A minibinder at the tryptophan loop of acylphosphatase

A tryptophan on a surface loop of acylphosphatase is the landmark of this binding site. Its indole ring offers a broad nonpolar face and an NH that can donate a hydrogen bond. Nearby lie an arginine-rich helix, a loop bearing prolines and a methionine, and the target's C-terminal strand.

Target sequence: MSDRPCRRFRVTGRVQGVWFRASTRREAERLGLSGRAVNLADGSVEVVAAGPQAALDALAAWLRRGPPMARVESVDAEDHPDPGMQGFETG

The binder has 87 residues and meets the site mainly through its first and third helices.

Starting design: SDAEIKFYRYAAKFQVKFLRKFAREVGRRKGISVDKFLKEIDKLEKKLKKVLKKAKKMKNPKKFLYKKASEAEDDSDDLLNKIKRAR

Here is the predicted structure of the unmutated complex.
């Protein structure tokens, strides 16, 4: 079980069906973060990421911009227990 | 228009690479064959390439690419779930 810093982000806007989750995974991998990006039923994307605080801050900044086809309206962040994921998944 | 096509190609490419890596990792971890999943990933890759070919011929491909990106993410999710549940 991992005890790394971990954050949950809820990303709203035009963020589903625009390669948001795949792009988030790519960015998280570049930053050395583990976790997941999941489409929620309300149209938002949930991102849970674990790793160094600096990498989490960089991911947070990236999420506010998103990939070119997305239009990010908000990013809400909170501390989250580390689920112990080894890579970065999408769902 | 060129930006959307370029991004679709980029995103599709790294998603296909991820699916193959994930399938092989699951196969290694569980001690199972993943050949059928690799074939399904190949089919997805061909489908994505056809979308790009069509988009390059269109005057205004933006709406088409948004729709196809949504479909591709659904297809990728379905395949990812099949791989996760593999026995």
């Amino acid at each position: 079980m991992s005890d790394r810093p971990c954050r949950r982000f809820r990303v709203t806007g035009r963020v589903q069906g625009v390669w948001f989750r795949a792009s988030t995974r790519r960015e998280a991998e570049r930053l050395g973060l583990s976790g997941r990006a999941v489409n929620l039923a309300d149209g938002s994307v949930e991102v849970v990421a674990a790793g160094p605080q600096a990498a989490l801050d960089a991911l947070a900044a990236w999420l506010r911009r998103g990939p070119p086809m997305a239009r990010v309206e908000s990013v809400d962040a909170e501390d989250h227990p580390d689920p112990g994921m080894q890579g970065f998944e999408t769902g | 228009s060129d930006a959307e096509i370029k991004f679709y190609r980029y995103a599709a490419k790294f998603q296909v690479k991820f699916l193959r890596k994930f399938a092989r990792e699951v196969g290694r971890r569980k001690g199972i064959s993943v050949d059928k999943f690799l074939k399904e990933i190949d089919k997805l890759e061909k489908k994505l390439k056809k979308v790009l070919k069509k988009a390059k011929k269109m005057k205004n491909p933006k709406k088409f690419l948004y729709k196809k990106a949504s479909e591709a993410e659904d297809d990728s999710d379905d395949l990812l779930n099949k791989i996760k549940r593999a026995r």

All the structures and binding changes described here come from calculations on predicted complexes, and none has been measured. Each round mutates the incumbent, the best design so far, and is compared with it.

Round 1 makes A12Y+F18L in the binder's first helix, where A12 rests against the target's tryptophan, W19, and F18 against target R25. The variant is predicted to bind far worse, and no reliable binding arrangement emerges. Tyrosine may crowd the indole, or leucine may cover the arginine poorly, but the paired mutations cannot be judged separately.

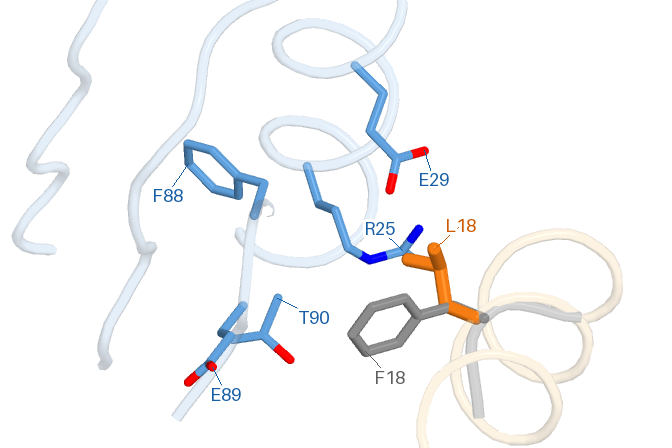
F18L near target R25, E29 and T90, with the variant overlaid on the earlier pose, the old side chain gray, the new one orange and target residues blue. Throughout, dashed lines are the polar contacts of just the one model drawn; the text counts only contacts that most of the models share.

Round 2 tries E73L in the third helix. Binder E73 lies against target G17 and W19 and hydrogen-bonds to the backbone of G17, W19 and F20. The calculation strongly disfavors the mutation and cannot place the binder with confidence. Backbone NH groups in a loop can cradle a carboxylate, and leucine probably leaves them without a partner.

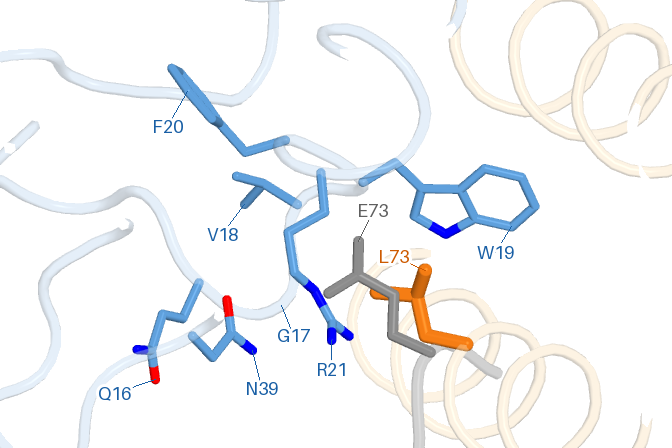
E73L beside the target segment from Q16 to R21.

In round 3, E73D shortens that same loop-binding glutamate by one carbon. The variant comes out behind in the prediction, with an uncertain pose. The charge is preserved, so the likely difficulty is reach: in these surroundings, aspartate may not get close enough to the target backbone.

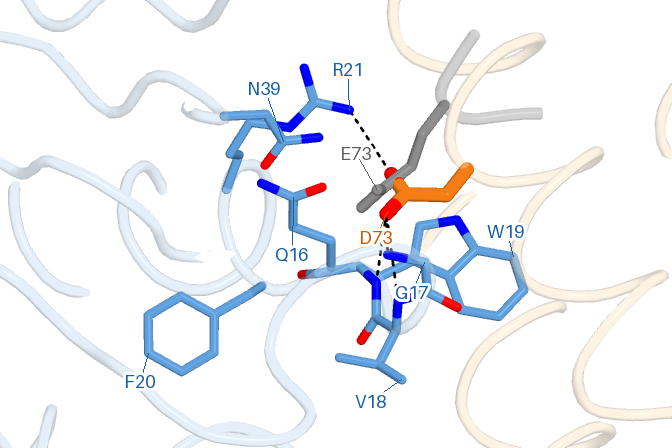
E73D with target Q16 to R21 and N39.

Round 4 brings A11S to a first-helix alanine that touches target W19. Predicted binding is essentially unchanged, and the incumbent stays. Serine keeps the contact, suggesting that a small hydroxyl fits but adds little. Elsewhere, binder K62 no longer sits near the like charge of target R71, with no evident benefit.

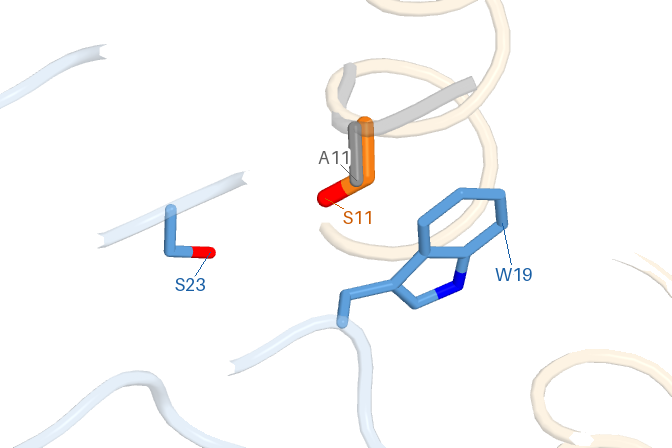
A11S next to target W19 and S23.

Round 5 tests A72F, at an alanine that meets target W19 from the third helix. The modelled interface deteriorates sharply, leaving no dependable pose. Aromatic rings can pack well together, but there is probably no room for a phenyl group between this helix and the indole.

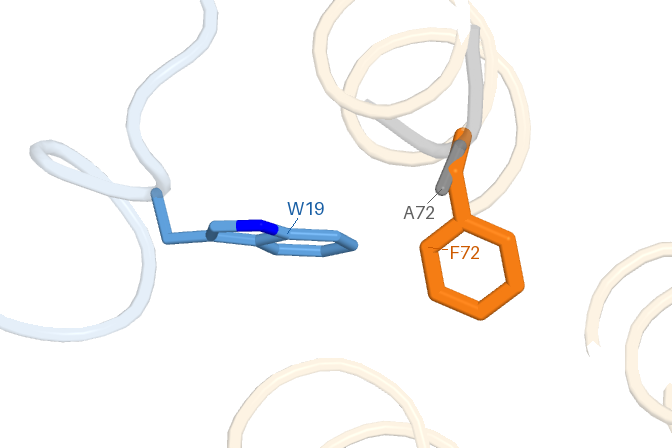
A72F alongside target W19.

Round 6 returns to the glutamate that holds the target's loop backbone, with E73W. This is predicted to destabilize the complex greatly, and the binder's position is unresolved. Tryptophan presumably brings too much bulk while lacking the carboxylate oxygens that accept the loop's hydrogen bonds.

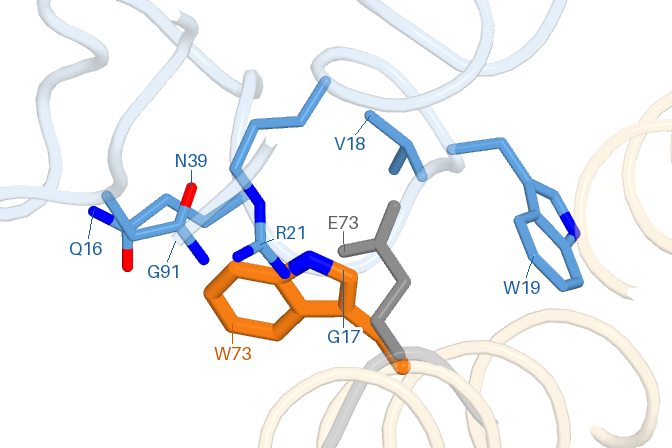
E73W overlaid on the earlier pose, near target G17, W19, R21 and N39.

With E73S, round 7 puts a small polar side chain at the same contact with target G17, W19 and F20. It falls far behind in the prediction, again without a trustworthy pose. Polarity alone seems insufficient, since a short, neutral hydroxyl supplies neither the reach nor the charge of the acid.

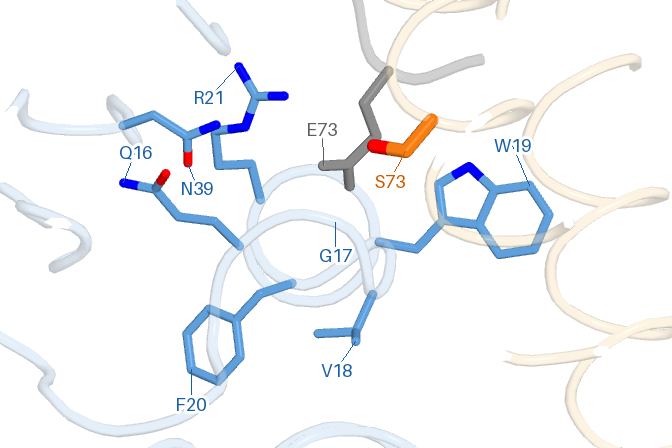
E73S beside target Q16 to R21.

Round 8 makes A12L, changing the binder alanine beside target W19 while leaving F18 in place. The variant is predicted to bind worse and has no well-defined pose. Both larger residues tried at position 12 appear in disfavored variants, which suggests limited space next to the indole.

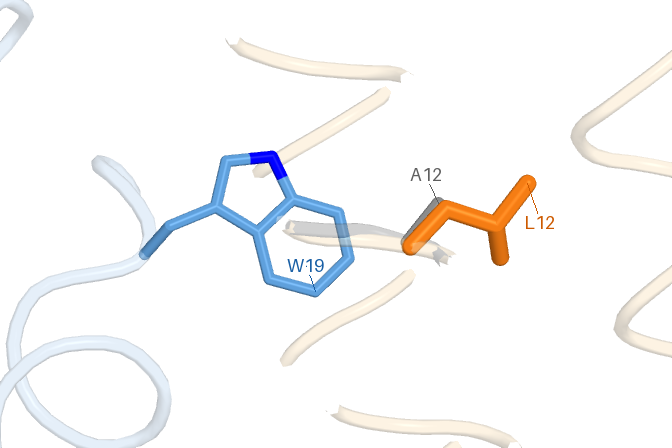
A12L overlaid on the earlier pose, with target W19.

Round 9 combines A72G+E73D, at the neighboring binder residues that touch target W19 and, in the case of E73, bond to its loop. The pair is predicted to bind far better, and it becomes the incumbent. G72 only grazes W19. D73 lies against target G17 and W19, hydrogen-bonds to the backbone of G17, V18 and W19, and forms a salt bridge with target R21. Binder K62 is also no longer close to target R71.

The same aspartate is disfavored in round 3, so its value depends on its neighbor. Removing the alanine methyl may let the helix approach closely enough for the shorter acid to engage the loop. A72G is not tested alone, so the gain belongs to the pair.

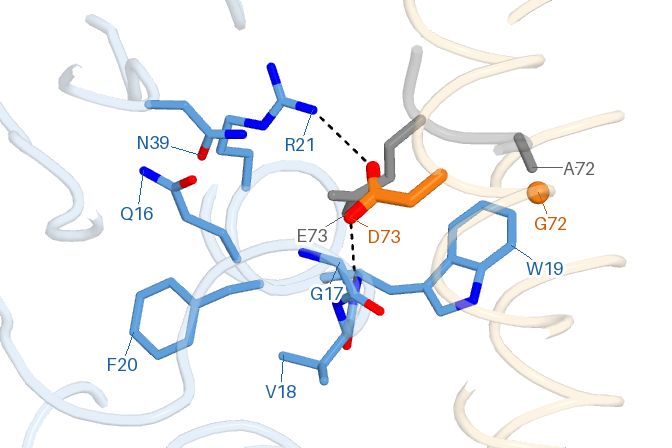
A72G+E73D with target Q16 to R21 and N39.

Round 10 introduces A69E, at a binder alanine that now touches target M69. The mutation is heavily disfavored by the calculation, which yields no convincing pose. A likely cause is that a long, charged side chain enters a tight and largely nonpolar space.

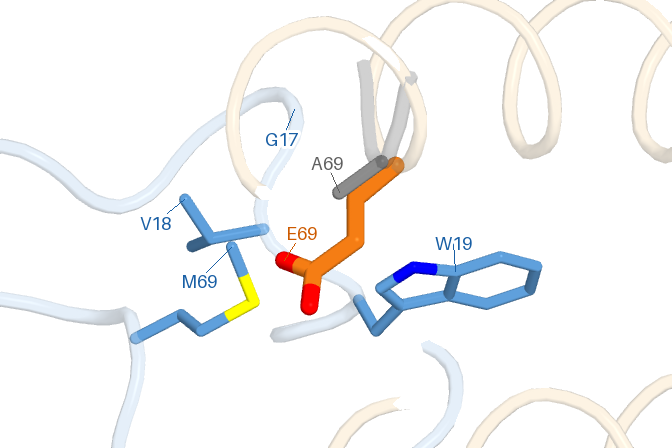
Binder A69E overlaid on the earlier pose, near target G17, V18, W19 and M69.

In round 11, Q15L replaces a binder glutamine that leans on target W19 and hydrogen-bonds to target R25. Predicted binding is much worse, and the new contacts cannot be assigned reliably. Leucine's branched, nonpolar end may fit badly at this partly polar edge of the tryptophan.

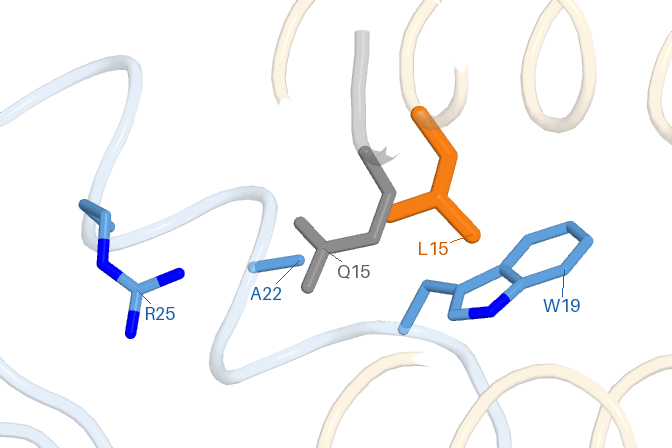
Q15L among target W19, A22 and R25.

Round 12 makes F14R, where the binder's phenyl ring covers target A22 and R26. The modelled interface deteriorates severely. R14 of the binder still touches R26 but sets one positive charge beside another, and repulsion is a plausible cause. Other contacts disappear too: binder F7 leaves target W19, and binder Q15 and Y66 lose their hydrogen bonds to target R25 and R14, respectively.

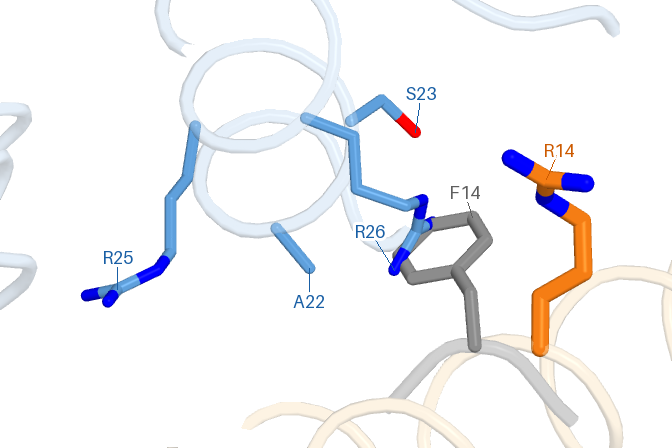
F14R facing target A22, S23, R25 and R26.

Round 13 tries F7V, at a binder phenylalanine that spans target W19, P67, P68 and M69. The variant comes out far behind in the prediction. Valine reaches only P68 and M69, while binder Y10 loses its hydrogen bond to target R26 and binder F14 parts from target A22. The large ring seems to bridge the two target loops and help seat the first helix.

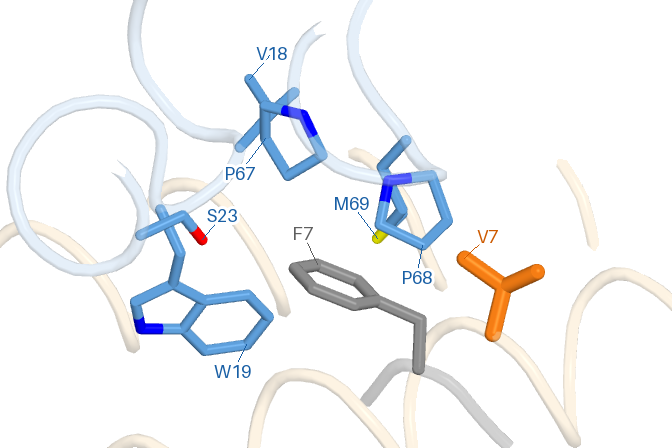
F7V with target W19, P67, P68 and M69.

Round 14 turns to Y66V. The binder's tyrosine lies against target R14, V18 and M69, with hydrogen bonds to R14 and the M69 backbone. The mutation is predicted to destabilize the complex severely. Valine makes no lasting contact with the target, and binder A69 loses touch with target M69. The position probably needs the ring's reach, its hydroxyl, or both.

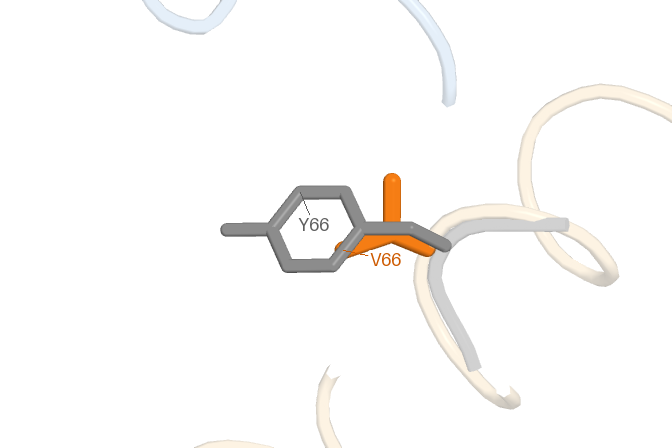
Y66V, with the earlier binder overlaid on the new pose.

Round 15 applies Q15S to the glutamine that contacts target W19 and R25. The modelled interface improves, and this variant takes over as incumbent. Serine gives up the bond to R25 and hydrogen-bonds to W19 instead. Losing the arginine contact is therefore unlikely to explain the leucine result by itself, and a small polar partner for the tryptophan appears to suit the position.

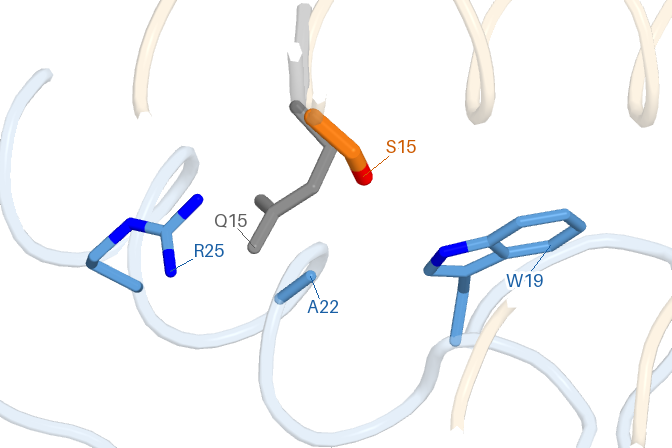
Q15S among target W19, A22 and R25.

In round 16, F14Y adds a hydroxyl to the binder ring lying over target A22, S23 and R26. The prediction is about level, so F14 is retained. Tyrosine touches target A22, R25 and R26 and hydrogen-bonds to R25. The ring probably does most of the work, since an exposed hydrogen bond may do little more than replace one to water.

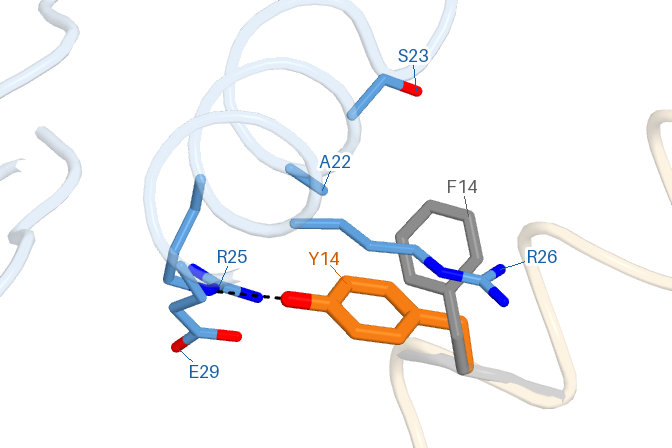
F14Y facing target A22, S23, R25, R26 and E29.

Round 17 makes L80Y, at a third-helix leucine that only brushes target T90. The calculation favors the mutation, and it is carried forward in the new incumbent. Tyrosine settles against T90, and binder D77 gains packing there as well. The longer, flatter side chain seems to close a gap over the target's terminal strand.

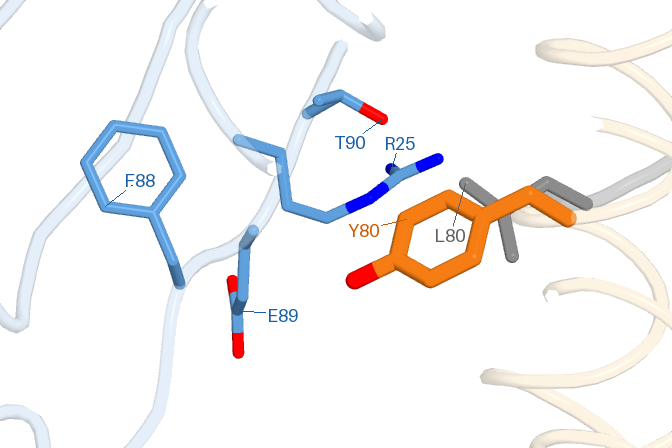
L80Y near target R25, F88, E89 and T90.

Round 18 tests F18M, where the binder's ring rests on target R25. This variant is predicted to bind much worse. Methionine scarcely reaches the arginine, and binder F14, L48 and Y80 lose contact with target S23, W19 and T90, respectively, although binder Y66 gains a hydrogen bond to target R14. A rigid aromatic face probably supports the arginine in a way that a flexible chain cannot.

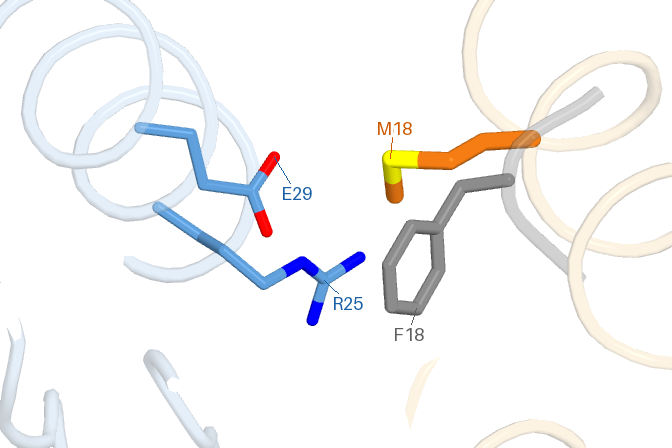
F18M beside target R25 and E29.

Round 19 makes D77M. The binder's aspartate touches target R21 and T90, forming a salt bridge with the former and a hydrogen bond with the latter. The variant comes out behind in the prediction. Methionine preserves the packing but neither polar interaction, and binder S76 loses its hydrogen bond to target W19. The carboxylate thus appears to contribute more than its bulk.

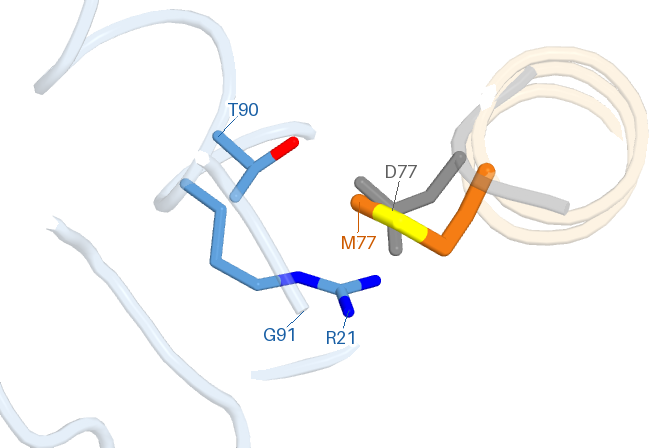
D77M with target R21, T90 and G91.

The best design overall is the incumbent from round 17, which carries Q15S+A72G+E73D+L80Y. It has a confidently modelled interface and is predicted to bind far better than the starting design.

Final design: SDAEIKFYRYAAKFSVKFLRKFAREVGRRKGISVDKFLKEIDKLEKKLKKVLKKAKKMKNPKKFLYKKASEGDDDSDDLYNKIKRAR

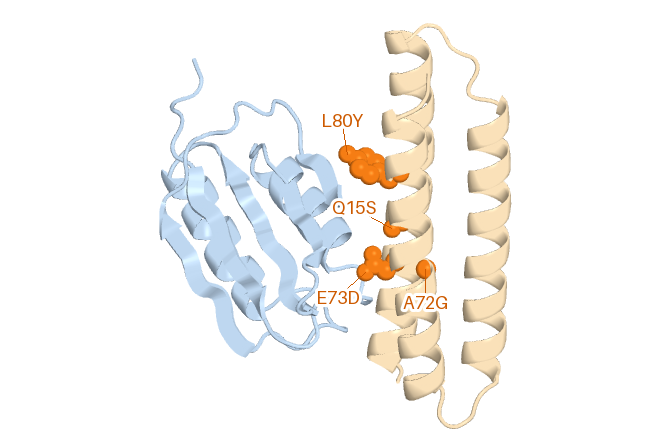
The whole final complex, with the target pale blue, the binder pale orange and the side chains that differ from the start as orange spheres.

The predictions favor a binder that surrounds target W19 closely, with small side chains where its helices pass the indole. On the binder, these are alanine or serine at 11, alanine at 12 and 69, and a hydrogen-bonding serine at 15. Position 73 calls for a carboxylate directed at the target's loop backbone, and the best arrangement tried is aspartate together with glycine at 72. Another aspartate at 77 is favored beside target R21 and T90.

Around this center, the calculation prefers aromatic binder residues: F7 across the target's tryptophan and proline loops, phenylalanine or tyrosine at 14 over target A22 and R26, F18 on target R25, Y66 against target R14, V18 and M69, and Y80 on target T90. It disfavors bulk at binder positions 12 and 72, glutamate at 69, leucine at 15, uncharged replacements for either acid, a positive charge facing target R26, and the aliphatic substitutes tried for the rings at 7, 18 and 66.